User: The target is a RiboL-PSP-HEPN domain-containing protein from Gammaproteobacteria.

Target sequence: MSMDWYEAEQEQAYSEFIDSLAAELYDEHKEQAIAEFVSERLASYYKTHAHMAEDAITFLKKSQSLQDSEPTASLIFSSTVTEVLLKSVLLKPIVYGLVHTESLAELISTVLVKQAGIDRFKELVFGILEHHIHFESGISNYCREGADVPLWKEREGIQVLRNKVLHQAKTCNKYDAERSLGVAMAFINLTNLLLSSIGLKFSKGGLLVSE

Starting minibinder: MSEKEKKQVEEMIRFLRRFLKIKKLISPDSWVFKGANEIADFLFELLAVLAKGSEYAEEVKKLKEEINKNN

Backbone model:
């Protein structure tokens, strides 16, 4: 089939919504209406992709089991969890909400995130998290439990270390592996808070279900 | 250009035209604006490569000027 009728119907609905905003709403309500439309598209995406996080949860369990005996391997698994959460569980659904056609959202998710890295889309990630979660001093200053360094900075450091392990055959110690696992757990917790705000949660094994 | 590349370019242009409409409706300080702007900037980088010398090159140039004019 050369055209997905579902994508065509979604594209038309989004166009009609935007045209209605331009014609019918006062300026002070337009931003809220757009944000609510994006949030509804986000929730719809999660409901139609309930299995999307299961592999990440499997990797998390592997990281936990390896932490004491194989800290370098443990770090690879947990840092991969962090990458999958940010790119596939957070960024991709946000992009779908903004562009609303699945084919374009898939293109952006596949090409831009792989080539540009997650740091290029920091405003998208921070924006959606702050829209659904209250942070006392913003996500950029948020520290996971037990840490005095912002979570986003910890993620950057773990990414650098992961790259050294993968490309230079470096090893890491137990403390690096523990920090990487802690970072992955923190992003899982933030993802759960976002999901809870739209009536969803992770069940055992990473399946997305209604609360 | 291949047929796949033409479809990708046209989808990117469609997003950019919608972004141009959205820019008129929301504050540049909103996260929706900032996030869509990050996407638009990256799409223009891809289009500079994919659409160079093609039938789409002039339309892309016009869109970039239009979006930057409303910043």
């Amino acid at each position: 089939m050369s055209m997905d009728w579902y994508e065509a119907e979604q594209e038309q609905a989004y166009s009609e919504f935007i045209d209605s905003l331009a014609a019918e709403l006062y300026d002070e309500h337009k931003e809220q209406a757009i944000a609510e439309f994006v949030s509804e598209r986000l929730a719809s995406y999660y409901k139609t992709h309930a299995h999307m996080a299961e592999d990440a949860i499997t990797f998390l369990k592997k990281s936990q089991s390896l932490q004491d005996s194989e800290p370098t391997a443990s770090l690879i698994f947990s840092s991969t969890v962090t990458e999958v959460l940010l790119k596939s569980v957070l960024l991709k659904p946000i992009v779908y909400g903004l562009v609303h056609t699945e084919s374009l959202a898939e293109l952006i998710s596949t090409v831009l995130v792989k080539q540009a890295g997650i740091d290029r889309f920091k405003e998208l990630v921070f924006g959606i998290l702050e829209h659904h979660i209250h942070f006392e001093s913003g996500i950029s200053n948020y520290c996971r439990e037990g840490a005095d360094v912002p979570l986003w900075k910890e993620r950057e450091g773990i990414q650098v270390l992961r790259n050294k392990v993968l490309h230079q055959a470096k090893t890491c110690n137990k403390y690096d592996a523990e920090r990487s696992l802690g970072v992955a757990m923190a992003f899982i917790n933030l993802t759960n808070l976002l999901l809870s705000s739209i009536g969803l949660k992770f069940s055992k094994g990473g399946l997305l279900v209604s609360e | 250009m291949s047929e796949k590349e033409k479809k990708q370019v046209e989808e990117m242009i469609r997003f950019l035209r919608r972004f141009l409409k959205i820019k008129k409706l929301i504050s540049p300080d909103s996260w929706v604006f900032k996030g869509a702007n990050e996407i638009a900037d990256f799409l223009f980088e891809l289009l500079a490569v994919l659409a160079k010398g093609s039938e789409y090159a002039e339309e892309v140039k016009k869109l970039k000027e239009e979006i930057n004019k409303n910043n």

Reply: All structures and outcomes here are computed predictions, not measurements.

User: The first round mutates the binder with Ser30Tyr/Gly35Tyr. Ser30, in a loop, rests against target Glu31, and Gly35, in helix 2, grazes target Leu124. What happens?

Reply: Predicted binding is about the same, so the starting design remains the template. Tyr30 meets target Ile34 and hydrogen-bonds to the backbone of Glu31, while Tyr35 meets target Leu124 and bonds to the backbone of Glu123. Losses elsewhere, including binder Lys21's salt bridge to target Asp19, may offset these gains.

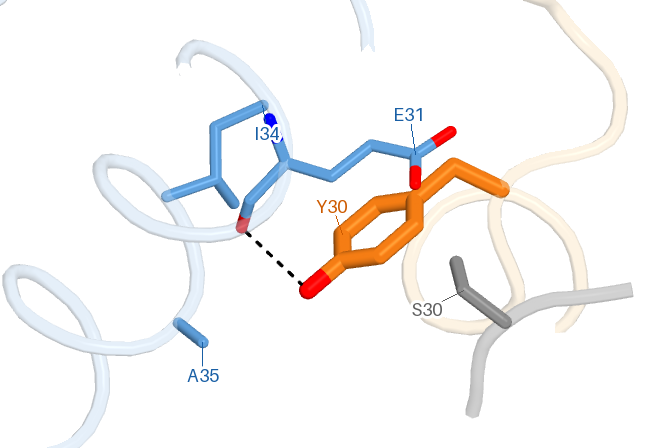
Ser30Tyr near target Glu31, Ile34 and Ala35, with the old side chain gray, the new one orange and target residues blue. The close-ups each come from a single predicted structure, whose polar contacts are dashed; the description keeps to bonds found in a majority of the models.

User: What about Arg14Ile/Ile39Ala? Arg14, in helix 1, forms a salt bridge with target Glu11, and Ile39, in helix 2, touches target Leu98 and Leu124.

Reply: This variant is predicted to bind worse and is dropped. It has no reliable placement on the target. Removing the charge pair, shrinking a hydrophobic side chain, or both could be responsible.

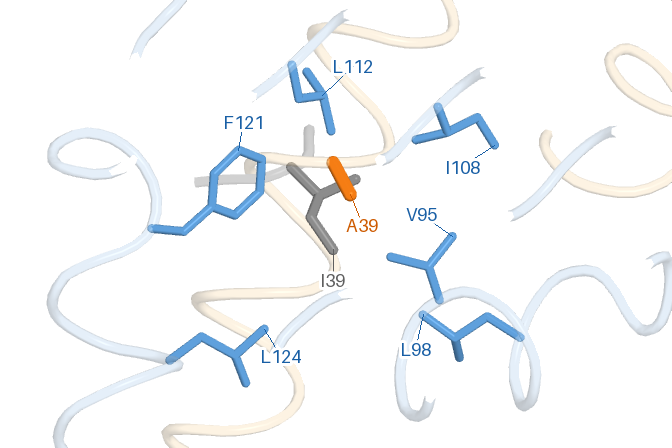
Ile39Ala among target Val95, Leu98, Ile108 and Leu124.

User: And Ile26Arg/Phe42Trp? Loop residue Ile26 lies against target Glu31, and Phe42, in helix 2, against target Arg120 and Phe121.

Reply: The prediction is worse binding, so the template stays. The new contacts are uncertain. Tryptophan may be too bulky, or arginine may pack less well than isoleucine, but their effects cannot be separated.

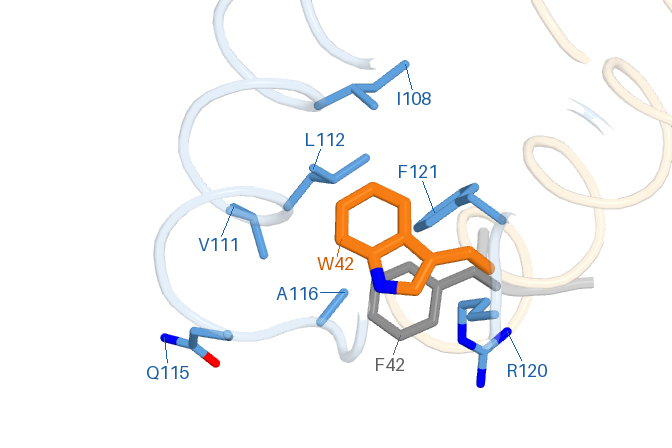
Phe42Trp beside target Ile108, Val111, Arg120 and Phe121.

User: Next is Gln8Leu/Trp31Asp. Gln8, in helix 1, touches target Leu107, and Trp31, in helix 2, covers target Gly127, Ile128 and His131.

Reply: The pair is predicted to bind worse and is set aside. No dependable bound structure emerges. Replacing a broad ring with a small charged group plausibly costs nonpolar packing, though Gln8Leu could contribute.

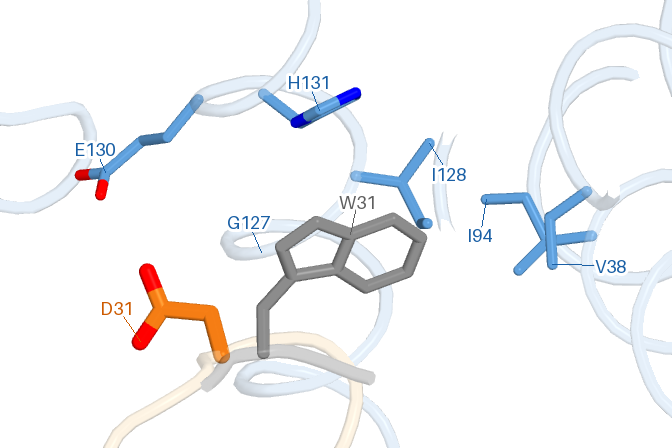
Trp31Asp facing target Gly127, Ile128 and His131.

User: How does Arg18Asn fare? In helix 1, Arg18 leans on target Tyr14, pairs with target Glu11 and hydrogen-bonds to target His100.

Reply: It makes little difference to predicted binding and is not kept. Asn18 retains only the contact with target Tyr14, suggesting that arginine's polar interactions are dispensable in this template.

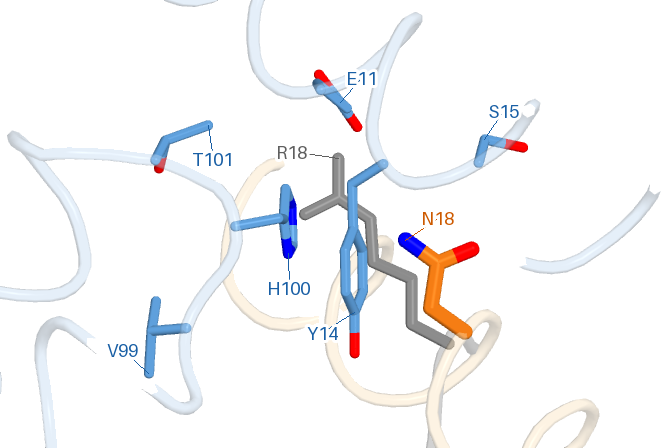
Arg18Asn near target Glu11, Tyr14 and His100.

User: What of Leu25Val/Ser27Lys? Leu25 ends helix 1 against target Ala22, Lys30 and Ile34, and the loop backbone at Ser27 hydrogen-bonds to target Glu31.

Reply: Modelled binding holds level, and the template is unchanged. Val25 sits against target Ile18 and Ala22, perhaps trading one nonpolar contact for another. Lys27 only brushes target Asp27, Glu28 and Glu31, forming no steady salt bridge despite their opposite charge.

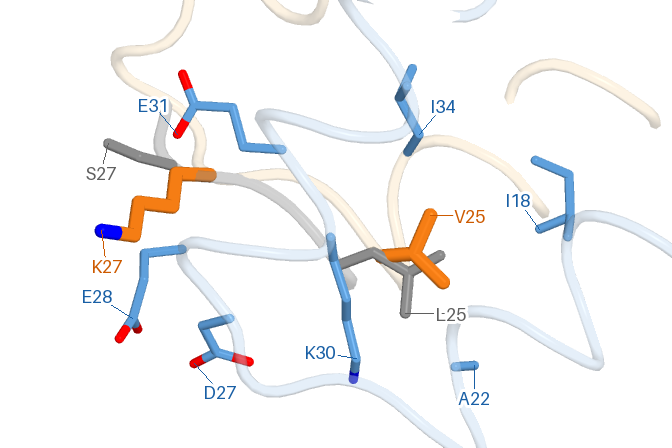
Leu25Val/Ser27Lys with target Ile18, Ala22, Glu31 and Ile34.

User: Then Ser30Ala/Lys34Asn? Loop residue Ser30 touches target Glu31, and Lys34, in helix 2, touches target Glu123.

Reply: The variant is predicted to bind about as well as the template, which stays. Ala30 still meets target Glu31, whereas Asn34 has no lasting partner. Neither original side chain appears essential, although contacts also shift elsewhere.

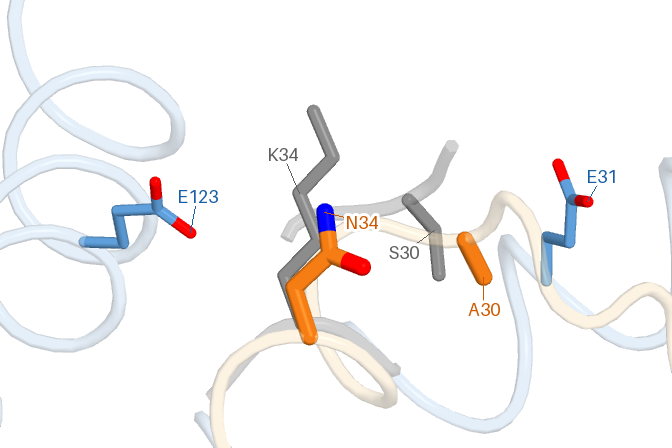
Ser30Ala/Lys34Asn beside target Glu31 and Glu123.

User: What does Phe42Met do to the helix 2 position that meets target Arg120 and Phe121?

Reply: Predicted binding hardly moves, so Phe42 stays. Met42 keeps those neighbors and reaches target Ile108 and Val111, while binder Trp31 loses target His131. A flexible hydrophobic chain seems an adequate substitute for the ring.

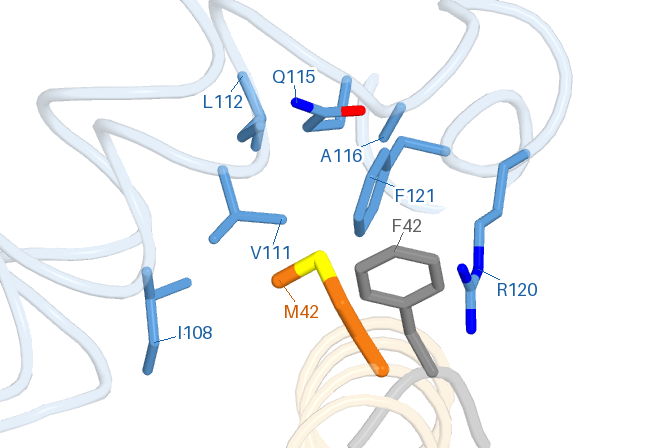
Phe42Met among target Ile108, Val111, Arg120 and Phe121.

User: And Ser27Ala, where the loop backbone bonds to target Glu31?

Reply: No real change in binding is predicted, and the mutation is left out. Ala27 scarcely reaches target Glu31, and binder Glu38 loses its hydrogen bonds to the target backbone at Glu123 and Leu124. Those bonds may contribute little.

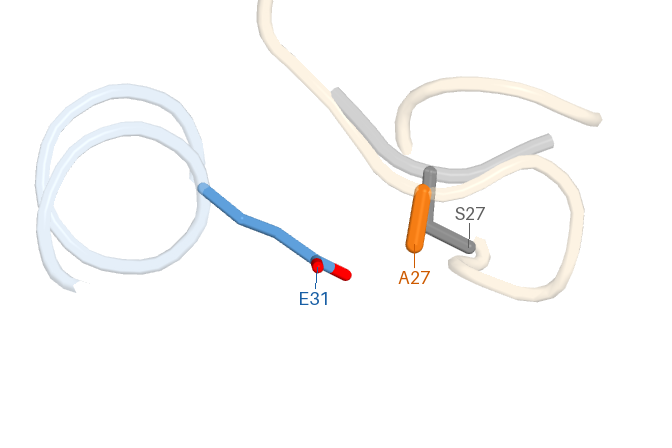
Ser27Ala next to target Glu31.

User: How about Ile39Met? This helix 2 isoleucine contacts target Leu98 and Leu124.

Reply: Computed binding is similar, so Ile39 is retained. Met39 touches target Val95, Leu98, Ile108 and Phe121. The hydrophobic patch apparently accepts a longer chain in this template without rewarding it.

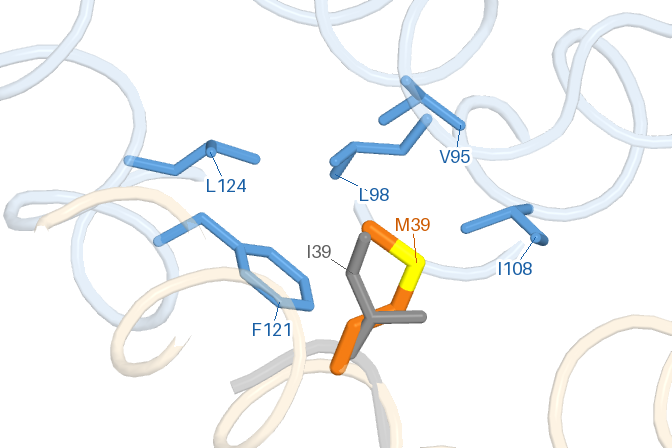
Ile39Met among target Val95, Leu98, Ile108, Phe121 and Leu124.

User: Next comes Phe15Val, in helix 1, where the ring rests on target Val99 and Leu104.

Reply: This design is predicted to bind better and becomes the template. Val15 keeps the same partners. Binder Met12, Phe19 and Ile22 now reach target Leu104, Leu98 and Ile34 respectively, while binder Gln8 leaves target Leu107. The smaller side chain probably lets the helix settle more snugly along this nonpolar surface.

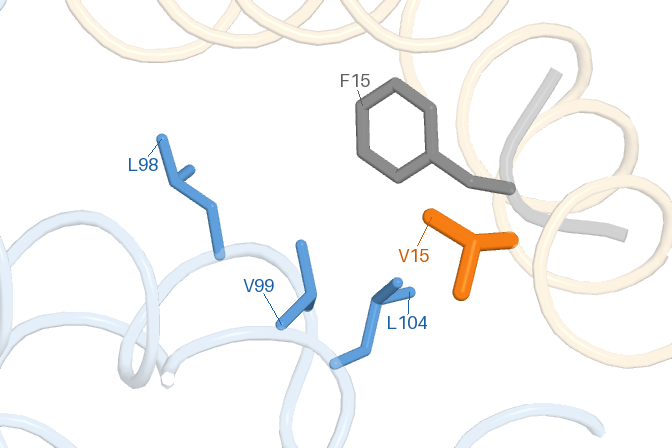
Phe15Val against target Leu98, Val99 and Leu104.

User: What does Met12Phe/Glu38Ile do on that template? Met12, in helix 1, touches target Leu104, and Glu38, in helix 2, touches target Phe121.

Reply: Better binding is predicted, and both mutations enter the template. Phe12 spans target Leu104 and Leu107, and Ile38 lies against target Phe121, Glu123 and Leu124. Isoleucine removes a negative charge near an acidic target residue and adds nonpolar surface. That may explain the gain, but so may the new ring.

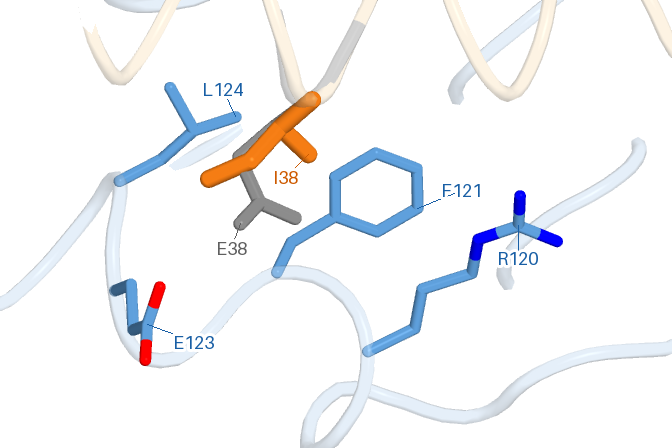
Glu38Ile beside target Arg120, Phe121, Glu123 and Leu124.

User: And Leu25Arg/Ile38Lys? Leu25, in helix 1, now contacts target Ala22 and Ile34, and Ile38, in helix 2, contacts target Phe121, Glu123 and Leu124.

Reply: The variant is predicted to bind far worse and is discarded. It cannot be placed with confidence. Both mutations put charge against largely nonpolar patches, where shedding water is likely to be costly, and either could account for the drop.

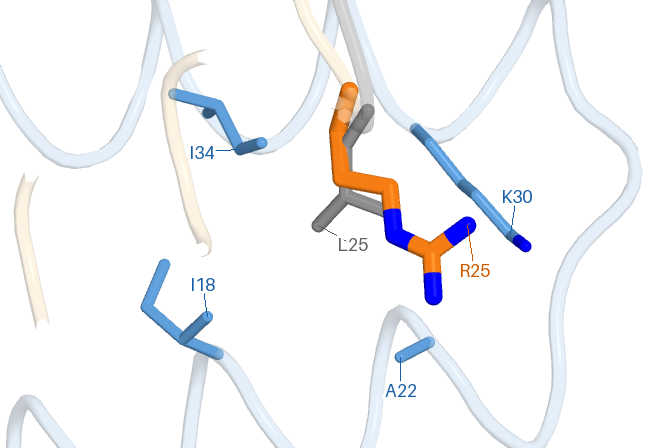
Leu25Arg laid onto the template's pose, near target Ile18, Ala22, Lys30 and Ile34.

User: What about Ile22Lys? In helix 1, Ile22 nestles against target Ile18 and Ile34.

Reply: Predicted binding is far worse, so Ile22 stays. The bound arrangement is uncertain, but here a single mutation is responsible. The target's isoleucines offer nothing to balance a buried charge, which suggests that this position needs a hydrophobic side chain.

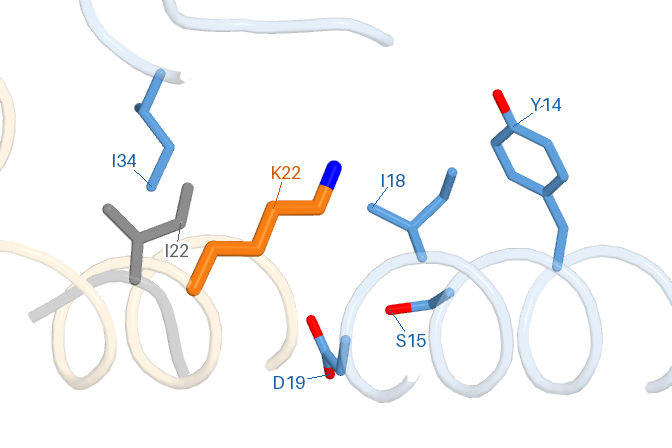
Ile22Lys near target Tyr14, Ile18 and Ile34.

User: How does Ile39Met behave in the current template, where this helix 2 residue touches target Val95, Leu98 and Val99?

Reply: This time it is predicted to bind worse, and it is not adopted. Met39 keeps target Val95 and reaches Ile108, but loses Leu98 and Val99. Since the same mutation is neutral in the starting design, the repacked interface may be more selective for isoleucine's branched shape.

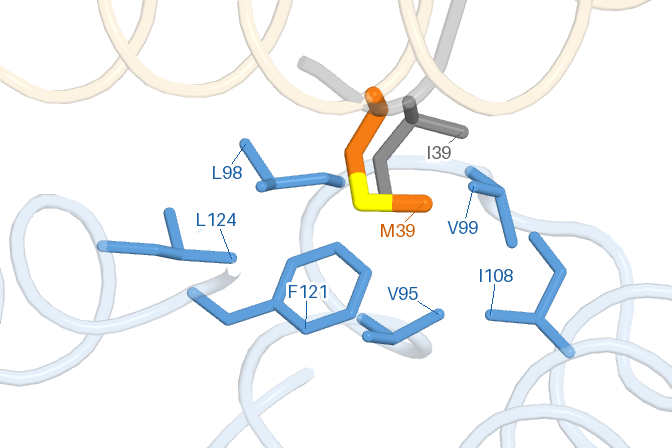
Ile39Met with target Val95, Leu98, Val99 and Ile108.

User: What of Glu11Thr/Phe19Tyr, both in helix 1? Glu11 skims target Met1, Met3 and Ser103, and Phe19 presses on target Leu98.

Reply: Much worse binding is predicted, leaving the template as it is. There is no trustworthy pose to inspect. Burying tyrosine's hydroxyl beside a leucine is a plausible cause, but an effect of Glu11Thr cannot be excluded.

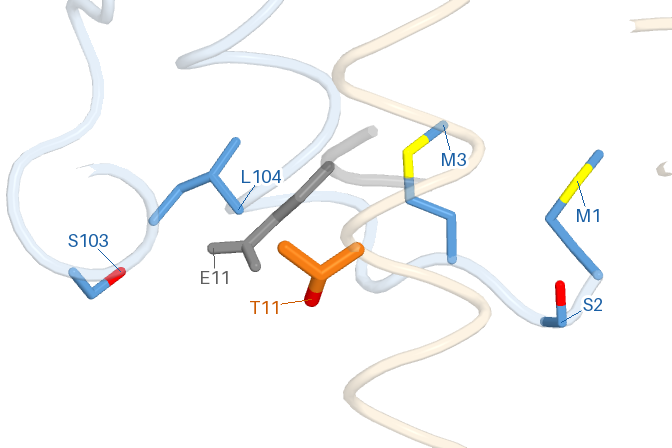
Glu11Thr near target Met1, Met3, Ser103 and Leu104.

User: And Phe12Met/Trp31Phe? Phe12, in helix 1, contacts target Leu104 and Leu107. Trp31, in helix 2, contacts target Val38, Ile94, Leu98, Gly127, Ile128 and His131.

Reply: The pair is predicted to bind better and is carried forward. The restored Met12 touches target Leu104. Phe31 gives up target Ile94 and Leu98, keeps the other partners and adds Ala35, while binder Val32 gains target Ile34. The smaller ring may let helix 2 seat more closely, though neither mutation is tested alone.

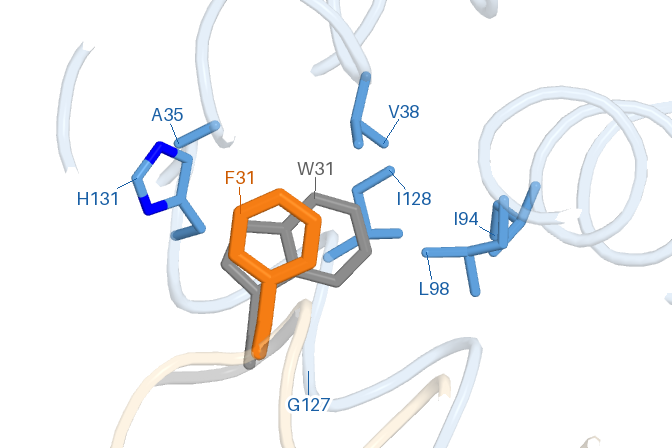
Trp31Phe among target Ala35, Val38, Gly127, Ile128 and His131.

User: Which design is best overall?

Reply: It is the one carrying Phe15Val/Trp31Phe/Glu38Ile, which is predicted to bind far better than the start and has a confidently modelled interface.

Final sequence: MSEKEKKQVEEMIRVLRRFLKIKKLISPDSFVFKGANIIADFLFELLAVLAKGSEYAEEVKKLKEEINKNN

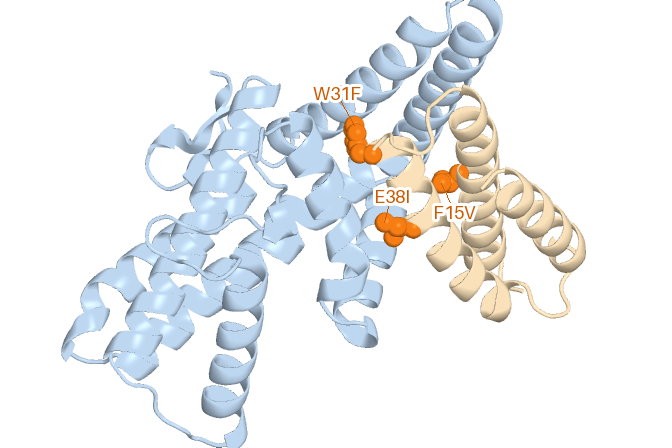
The final complex, with the target pale blue, the binder pale orange and the side chains that differ from the start as orange spheres.

User: What does this target want from a binder?

Reply: The predictions favor a closely fitted hydrophobic face across two helices. On binder helix 1, Met12 and Val15 cover target Leu104, Phe19 meets target Leu98, and Ile22 and Leu25 share target Ile34. On helix 2, Phe31 lies against target Val38, Ile128 and His131, Ile38 against target Glu123 and Leu124, Ile39 against target Val95, Leu98 and Val99, and Phe42 and Leu43 against target Ile108.

Fit appears to matter more than bulk. The favored binder has a small branched side chain at 15, aromatic rings at 19 and 31, and isoleucines at 22, 38 and 39, although the evidence for 19, 31 and 38 comes from paired mutations. Binder Lys21 and Glu45 form salt bridges with target Asp19 and Arg120, while the changes tried at polar binder positions 18, 27, 30 and 34 have little predicted effect on the starting design.

The predictions argue most directly against lysine at binder position 22 and, once the interface has repacked, methionine at 39. Less directly, they discourage charges at 25, 26, 31 and 38, tyrosine at 19, alanine at 39 and tryptophan at 42.